The target is a lipoprotein from Mucilaginibacter.

Target sequence: MKTTLKPNTLFTALLVALSFAVASCKKDKNAKEAEGIIMNTGTPAADGCGWLIQMNNVMYSPDNLPASFMQDSMQVKVTYNTLTTRFSCGMIAGNGFPQIHLTNIRKK

Starting binder, a nanobody numbered sequentially along its chain: QVQLVESGGGLVRTGGSLRLSCAASGSPFSIFLAKWYRQAPGLQREWIATIARSGRATYASSVEGRFTGSRENEETVYLYLNNLEPEDTAVYYCEVIDLYTLQLYWGQGTQVTVSS

This is the structural model for those sequences.
Amino acid sequence: MKTTLKPNTLFTALLVALSFAVASCKKDKNAKEAEGIIMNTGTPAADGCGWLIQMNNVMYSPDNLPASFMQDSMQVKVTYNTLTTRFSCGMIAGNGFPQIHLTNIRKK
Amino acid sequence: QVQLVESGGGLVRTGGSLRLSCAASGSPFSIFLAKWYRQAPGLQREWIATIARSGRATYASSVEGRFTGSRENEETVYLYLNNLEPEDTAVYYCEVIDLYTLQLYWGQGTQVTVSS
């Protein structure tokens, strides 16, 4: 008596294994995406404001720019959150540059 | 209102030299950072030099050793183009950040043409 072999069981197991391959990507819905240009404005001792990112004609001060991206005029793609803080340095007028926190950065 | 004007372009032979000028006007204005770009027909704009507030300059590898950027005063920067090659033919633009407003300004560009 050969009732232990169920062809539907083999097909069902195969289909179930395939159905769990779907990866889910989570995106921070408050994060912003933009293209930018890395700018070395010089150290404060040299009358600069450090490393900034130009995005859409606005200069931003990142609080976490990786050292590997510290290259003047590098074109980048960034994902970032806007911070409530601003970065002020010696000579500039007003409230300084709006600050951002990078959640992703890559060379364009 | 601020006006930014590039000048000093022209036609030169291979090996020639030019001095480009980028002058800002509009009160008050002081250059915090200046950048030089160029754009040849059909190509994307290429960064070539940055002049920091201190006057220190940095360069793209394509022009390093041949081009020199300098700060003249609060409202004017220069780009000296030496040993020009036909590949340097482009419209040259300057972009500045004003110290007071932190706004970015571009000029109209100045044409540089290098003949063989």

All structures and binding outcomes here are computed, and none has been measured.

Problem: Does p.Ala57Lys, in the binder's CDR2, affect predicted binding?

Solution: It seems to: binding weakens, and the starting design remains the incumbent. Neither side chain touches the target consistently. Elsewhere, binder Arg53 leaves target Asp47, while binder Leu33 and Arg56 reach target Met39 and Asn40. These indirect shifts offer no clear explanation.

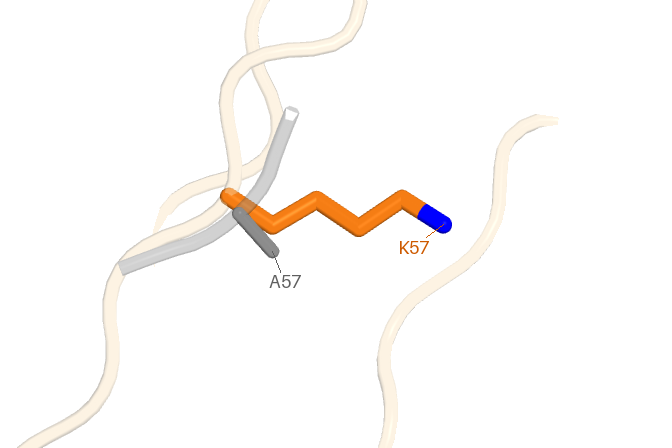
The site of p.Ala57Lys has no target residue near enough to draw; close-ups show old side chains in gray, new ones in orange and target residues in blue. Dashes in these pictures mark polar contacts in a single prediction; the description keeps to bonds found in a majority of the models.

Problem: Weaker or stronger: the binder with p.Leu33Phe in CDR1 and p.Leu102Phe in CDR3?

Solution: Far weaker, by prediction. Leu33 originally rests on target Thr41, and Leu102 on target Ile92, Gly96 and Phe97. The variant has no reliable placement. Larger rings may crowd these sites, but this step cannot separate the mutations.

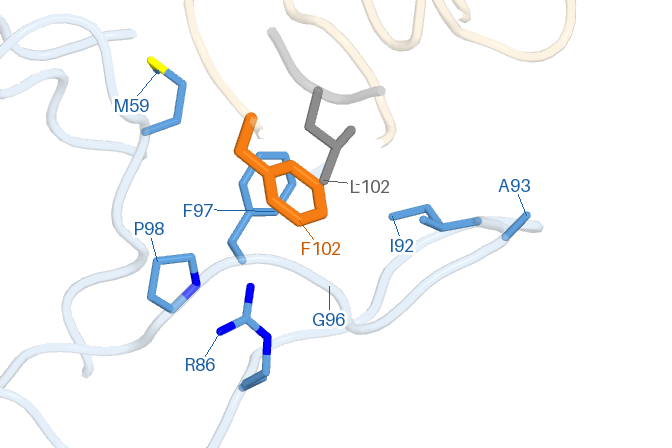
p.Leu102Phe is shown with target Ile92, Gly96 and Phe97.

Problem: Which better describes the CDR2 variant p.Ser54Trp: a stronger predicted binder than the incumbent, or a weaker one?

Solution: A much weaker one. The small serine lies against target Ala46, and with tryptophan no convincing complex emerges. There may be too little room beside this target loop for so large a ring.

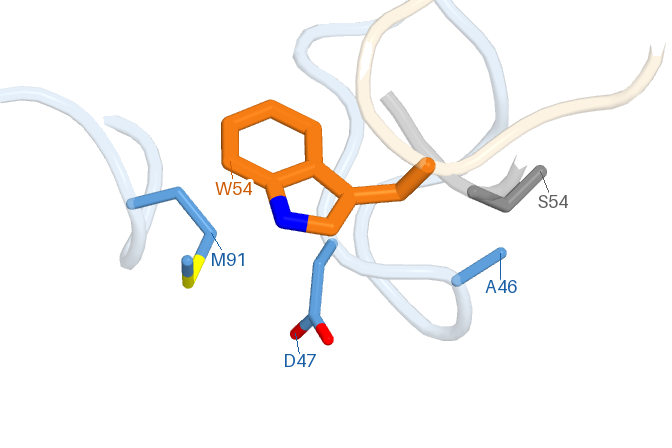
p.Ser54Trp is shown with target Ala46, Asp47 and Met91.

Problem: Do p.Leu33Ile and p.Ser54Val together change the binding prediction?

Solution: They seem to: binding falls sharply. The original residues meet target Thr41 and Ala46, respectively, whereas the variant's position is uncertain. Both replacements branch close to the backbone, which could make them awkward fits, though neither can be blamed individually.

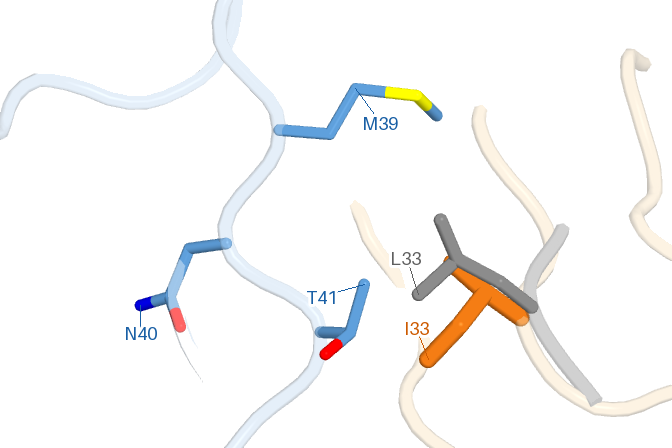
p.Leu33Ile is shown with target Met39, Asn40 and Thr41.

Problem: Is the binder with p.Leu102Gly expected to be weaker or stronger?

Solution: Much weaker. Glycine removes the side chain that covers target Ile92, Gly96 and Phe97, and no dependable binding arrangement remains. This nonpolar patch probably needs a hydrophobic partner, and glycine may also loosen CDR3.

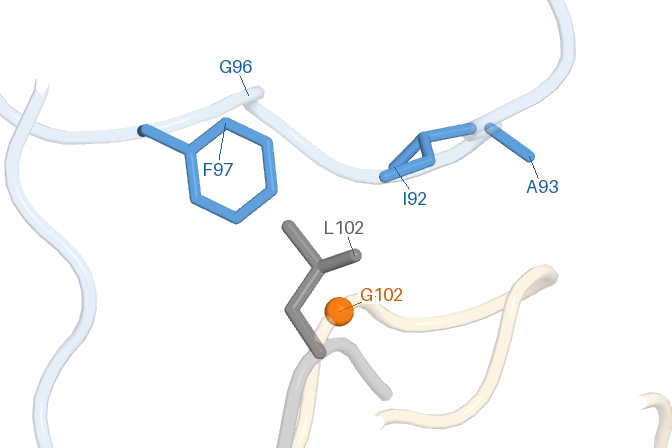
p.Leu102Gly is shown with target Ile92, Ala93, Gly96 and Phe97.

Problem: Is the CDR1 variant p.Phe32Asn a stronger predicted binder than the incumbent, or a weaker one?

Solution: A far weaker one. The phenylalanine ring spreads across target Thr41, Gly48, Cys49 and Ile92. With asparagine, the binder cannot be placed with confidence, perhaps because a short polar side chain covers little of that surface.

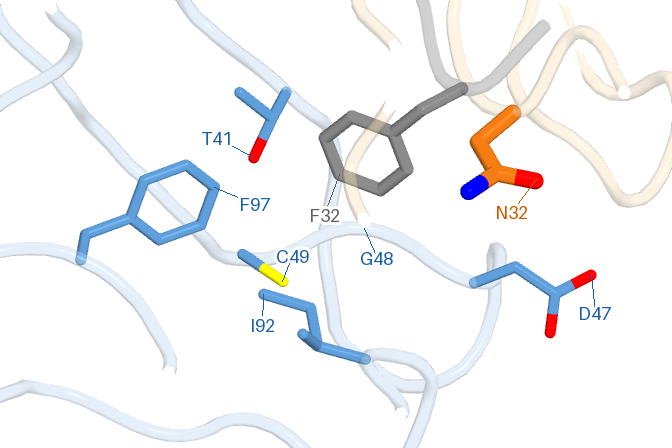
p.Phe32Asn is shown with target Thr41, Gly48, Cys49 and Ile92.

Problem: Does p.Phe32Gln affect how the binder is predicted to bind?

Solution: Its strength doesn't appear to change, so the incumbent stays. Glutamine retains only target Ile92, and the binder shifts. Binder Lys35 and Trp47 give up hydrogen bonds to target Ser73, while Lys35 bonds to the target's Asn40 backbone and binder Tyr37 to target Asp72. An aromatic ring is thus not essential: glutamine's extra reach over asparagine may permit this alternative fit.

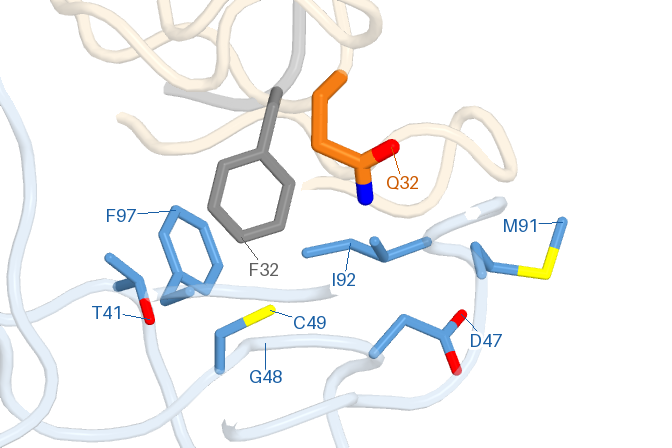
p.Phe32Gln is shown with target Thr41, Cys49 and Ile92.

Problem: Weaker or stronger: the binder with p.Leu104Phe in CDR3?

Solution: Stronger, by prediction, and it becomes the incumbent. Phenylalanine keeps leucine's contacts with target Gln54, Asn57 and Met59 and adds Val58, although binder Leu102 loses target Gly96. A broad, flat ring probably covers this stretch of strand and loop more fully.

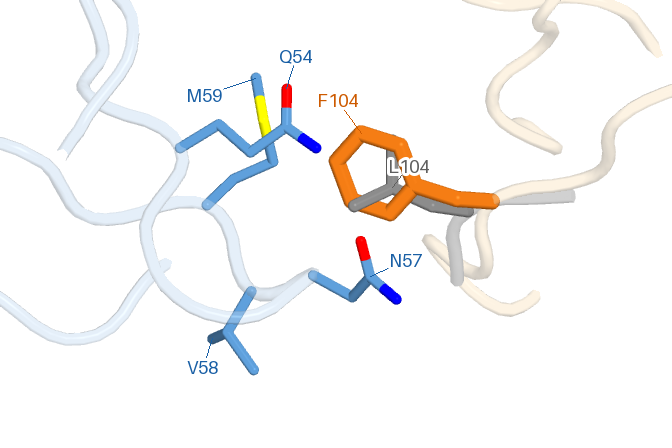
p.Leu104Phe is shown with target Gln54, Asn57, Val58 and Met59.

Problem: Which describes the CDR3 variant p.Tyr100Gln: a stronger predicted binder than the incumbent, or a weaker one?

Solution: Neither; it binds about equally, and tyrosine stays. Both residues merely graze target Ala93, so the ring appears to contribute little here.

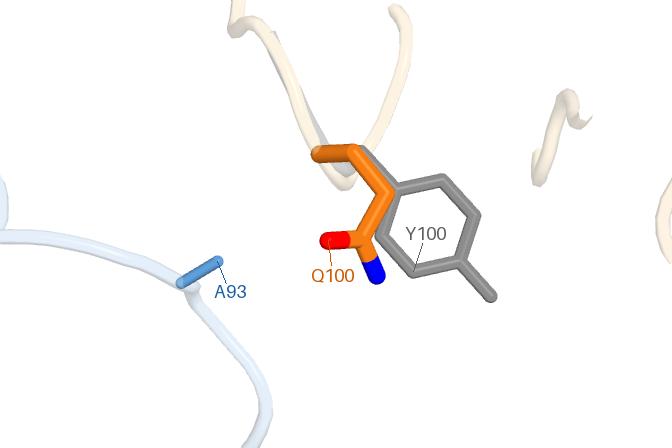
p.Tyr100Gln is shown with target Ala93.

Problem: Does p.Ala52Lys, in CDR2, alter predicted binding?

Solution: It seems to: binding improves, and the mutation is kept. Alanine hardly reaches target Thr41, whereas lysine lies against both Asn40 and Thr41. Binder Leu102 also gains target Met59. Lysine's length probably closes a gap, with a charged tip suited to the polar surroundings.

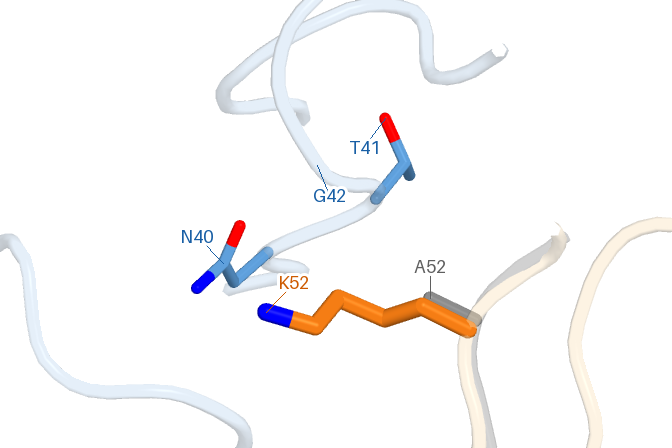
p.Ala52Lys is shown with target Asn40, Thr41 and Gly42.

Problem: Is the binder with p.Gln103Leu in CDR3 expected to be weaker or stronger?

Solution: Neither, so the incumbent stands. Glutamine has no lasting contact with the target, nor does leucine. In this setting, the added hydrophobic surface seems to have nothing to cover.

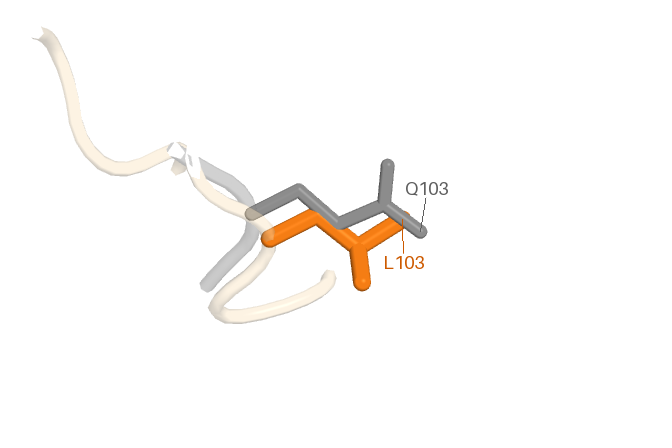
p.Gln103Leu is shown with no target residue close enough to draw.

Problem: Is the CDR3 variant p.Ile97Leu a stronger predicted binder than the incumbent, or a weaker one?

Solution: Neither, and it is not adopted at this step. Leucine keeps target Met59 and also reaches target Phe97. Binder Phe32 gains target Gly48, and binder Lys35 meets target Met39 and switches its hydrogen bond from Ser73 to Gln54. However, binder Trp47 and Thr50 lose their bonds to target Ser73 and Asp72. Gains and losses may cancel.

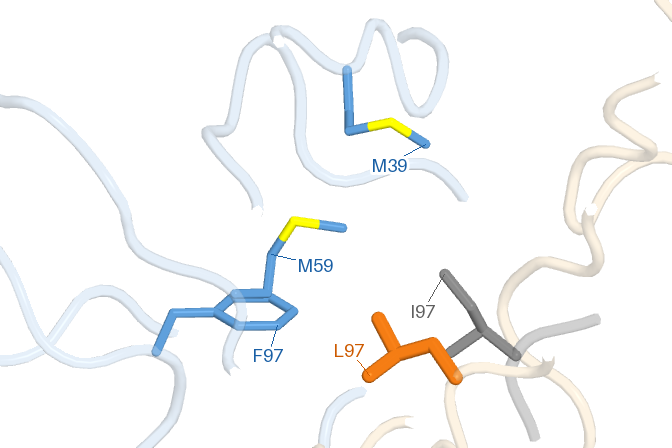
p.Ile97Leu is shown with target Met39, Met59 and Phe97.

Problem: Does combining p.Ile97Leu with p.Leu99Arg in CDR3 affect predicted binding?

Solution: It seems to: binding improves, and both mutations enter the incumbent. Leu97 again spans target Met59 and Phe97, with the same bonds to target Asp72 and Ser73 lost. Leu99 touches target Met91 and Ile92; Arg99 keeps Ile92 and forms a backbone-to-backbone hydrogen bond with target Ala93, while binder Phe32 picks up Met91. Since p.Ile97Leu alone is neutral, the change at 99 appears to matter, possibly in cooperation with Leu97.

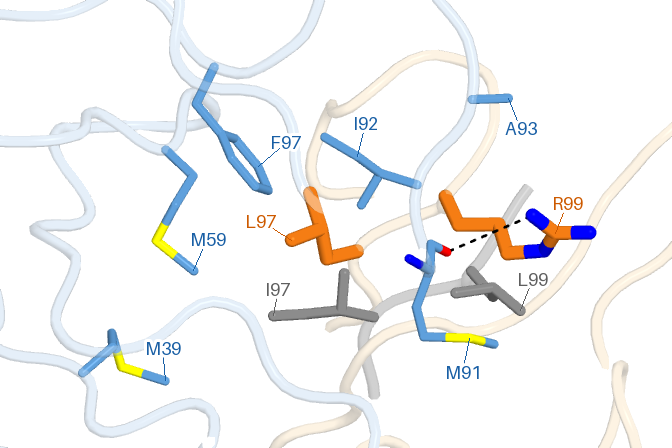
p.Leu99Arg and p.Ile97Leu are shown with target Met59, Ile92, Ala93 and Phe97.

Problem: Weaker or stronger: the binder with p.Arg99Ser?

Solution: Neither, by prediction, and arginine stays. Serine loses target Ile92 but preserves the backbone bond to target Ala93, and binder Ser54 gains target Ala46. This suggests that backbone placement matters more at 99 than arginine's charge or length.

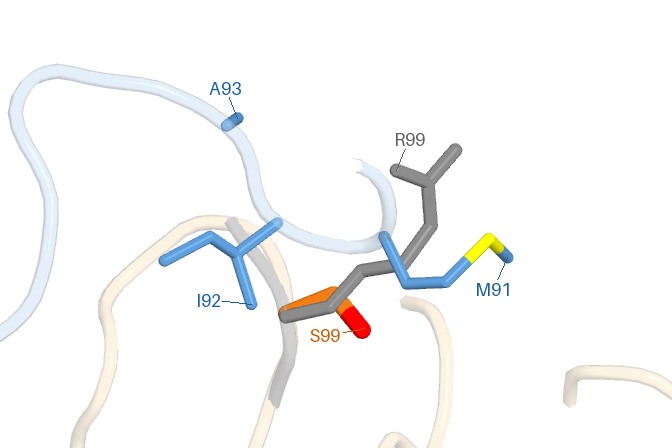
p.Arg99Ser is shown with target Met91, Ile92 and Ala93.

Problem: Which describes the CDR1 variant p.Lys35Arg: a stronger predicted binder than the incumbent, or a weaker one?

Solution: Neither; the two are comparable, and lysine stays. Both residues lie on target Met39, but arginine hydrogen-bonds to target Ser73 in place of Gln54. Binder Lys52 and Phe104 lose bonds to the target backbone, while Lys52 and Ser54 gain packing on target Thr41 and Ala46. Either long, basic side chain seems able to find a polar partner.

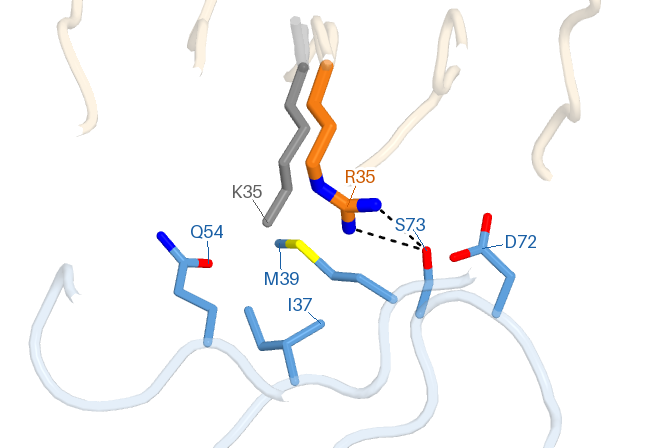
p.Lys35Arg is shown with target Met39, Gln54 and Ser73.

Problem: Does p.Gln103Leu affect predicted binding now that the binder carries Leu97 and Arg99?

Solution: It seems to: binding improves, giving a new incumbent. Glutamine now brushes target Asn57, and leucine brushes both Asn57 and Val58. The intervening CDR3 mutations may have brought this position within reach, though such light contact only partly explains the gain. A mutation that is neutral in one background can help in another.

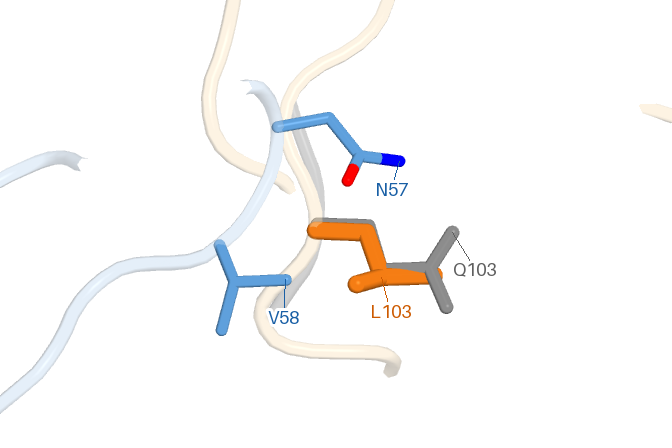
p.Gln103Leu is shown with target Asn57 and Val58.

Problem: Is the binder with p.Leu33Asp expected to be weaker or stronger?

Solution: Far weaker. Aspartate still touches target Met39, as leucine does in the incumbent, but putting a charge against methionine is probably costly. Binder Phe32, Arg53 and Leu97 also lose target Gly48, Asp47 and Met59, respectively. A new salt bridge from binder Lys52 to target Asp72 evidently fails to compensate.

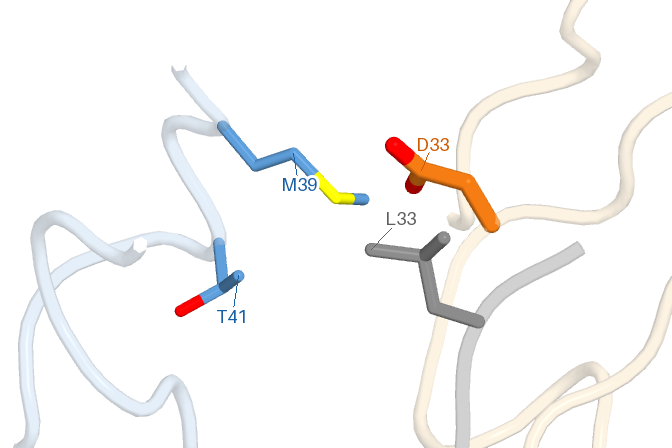
p.Leu33Asp is shown with target Met39 and Thr41.

Problem: Is the p.Leu97Val variant a stronger predicted binder than the incumbent, or a weaker one?

Solution: A much weaker one. Valine loses target Phe97 and scarcely reaches target Met59. The earlier hydrogen bonds to target Asp72 and Ser73 return, but those to target Gln54 and the Asn40 backbone disappear. Isoleucine and leucine both rest on Met59, so valine is probably just too short.

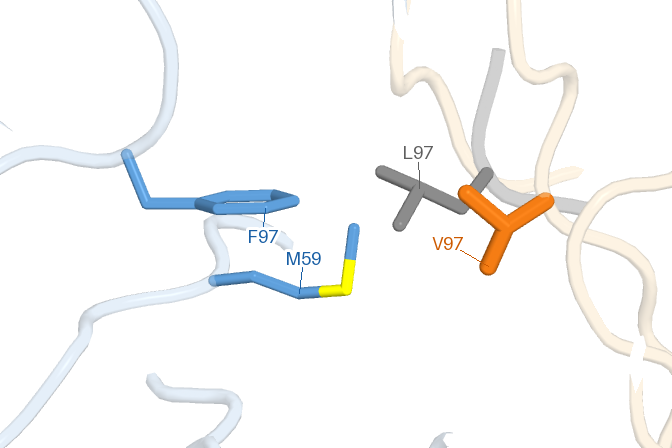
p.Leu97Val is shown with target Met59 and Phe97.

Problem: Does p.Phe104His change the binding prediction?

Solution: It seems to: binding weakens greatly, and phenylalanine stays. Histidine keeps target Met59 but loses Gln54, Asn57 and Val58, including a backbone bond to Asn57. Binder Lys35 and Lys52 lose hydrogen bonds too, although Trp47 regains one to target Ser73. Since leucine also covers much of this site, histidine's polarity is a likelier cause than its size.

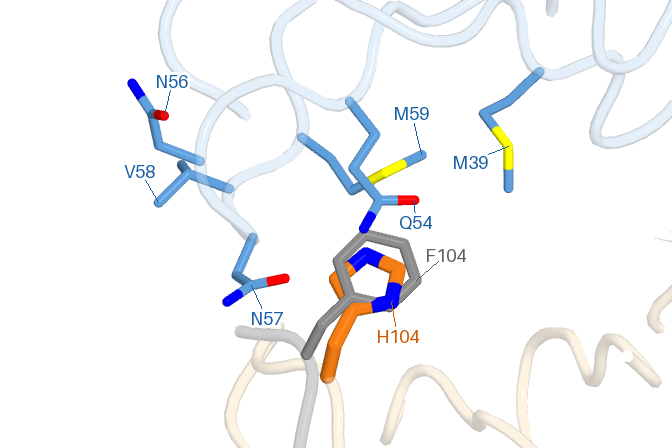
p.Phe104His is shown with target Gln54, Asn57, Val58 and Met59.

The best design overall carries p.Ala52Lys, p.Ile97Leu, p.Leu99Arg, p.Gln103Leu and p.Leu104Phe. It is predicted to bind far better than the starting design, and its modelled interface is confident.

Final sequence: QVQLVESGGGLVRTGGSLRLSCAASGSPFSIFLAKWYRQAPGLQREWIATIKRSGRATYASSVEGRFTGSRENEETVYLYLNNLEPEDTAVYYCEVLDRYTLLFYWGQGTQVTVSS

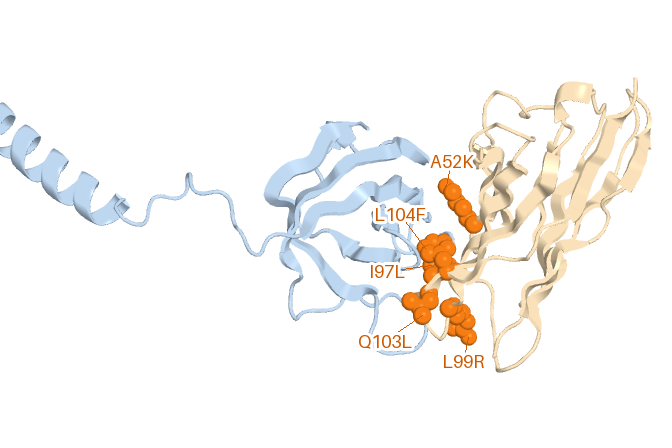
The final complex has the target in pale blue, the binder in pale orange and the side chains that differ from the start as orange spheres.

For this target, the predictions favor well-fitted hydrophobic side chains in CDR3: Phe104 across target Gln54 and Asn57 to Met59, Leu97 against target Met59 and Phe97, and Leu102 over target Ile92, Gly96 and Phe97. Leu103 helps once Leu97 and Arg99 are present. In CDR1, Leu33 suits target Met39, and Phe32 covers the surface from target Thr41 to Ile92, though glutamine there performs comparably in a shifted arrangement.

The favored polar contacts run from binder Lys52 to the target's Asn40 backbone, from binder Lys35 and Glu95 to target Gln54, and from the backbones of binder 99 and 104 to target Ala93 and Asn57. Position 35 also accepts arginine, 99 serine and 100 glutamine.

The predictions argue against shortening the side chain to valine at 97 or removing it at 102, and against asparagine at 32, aspartate at 33, tryptophan at 54, lysine at 57 and histidine at 104. They also disfavor phenylalanines at both 33 and 102, and Ile33 with Val54, each tested only as a pair.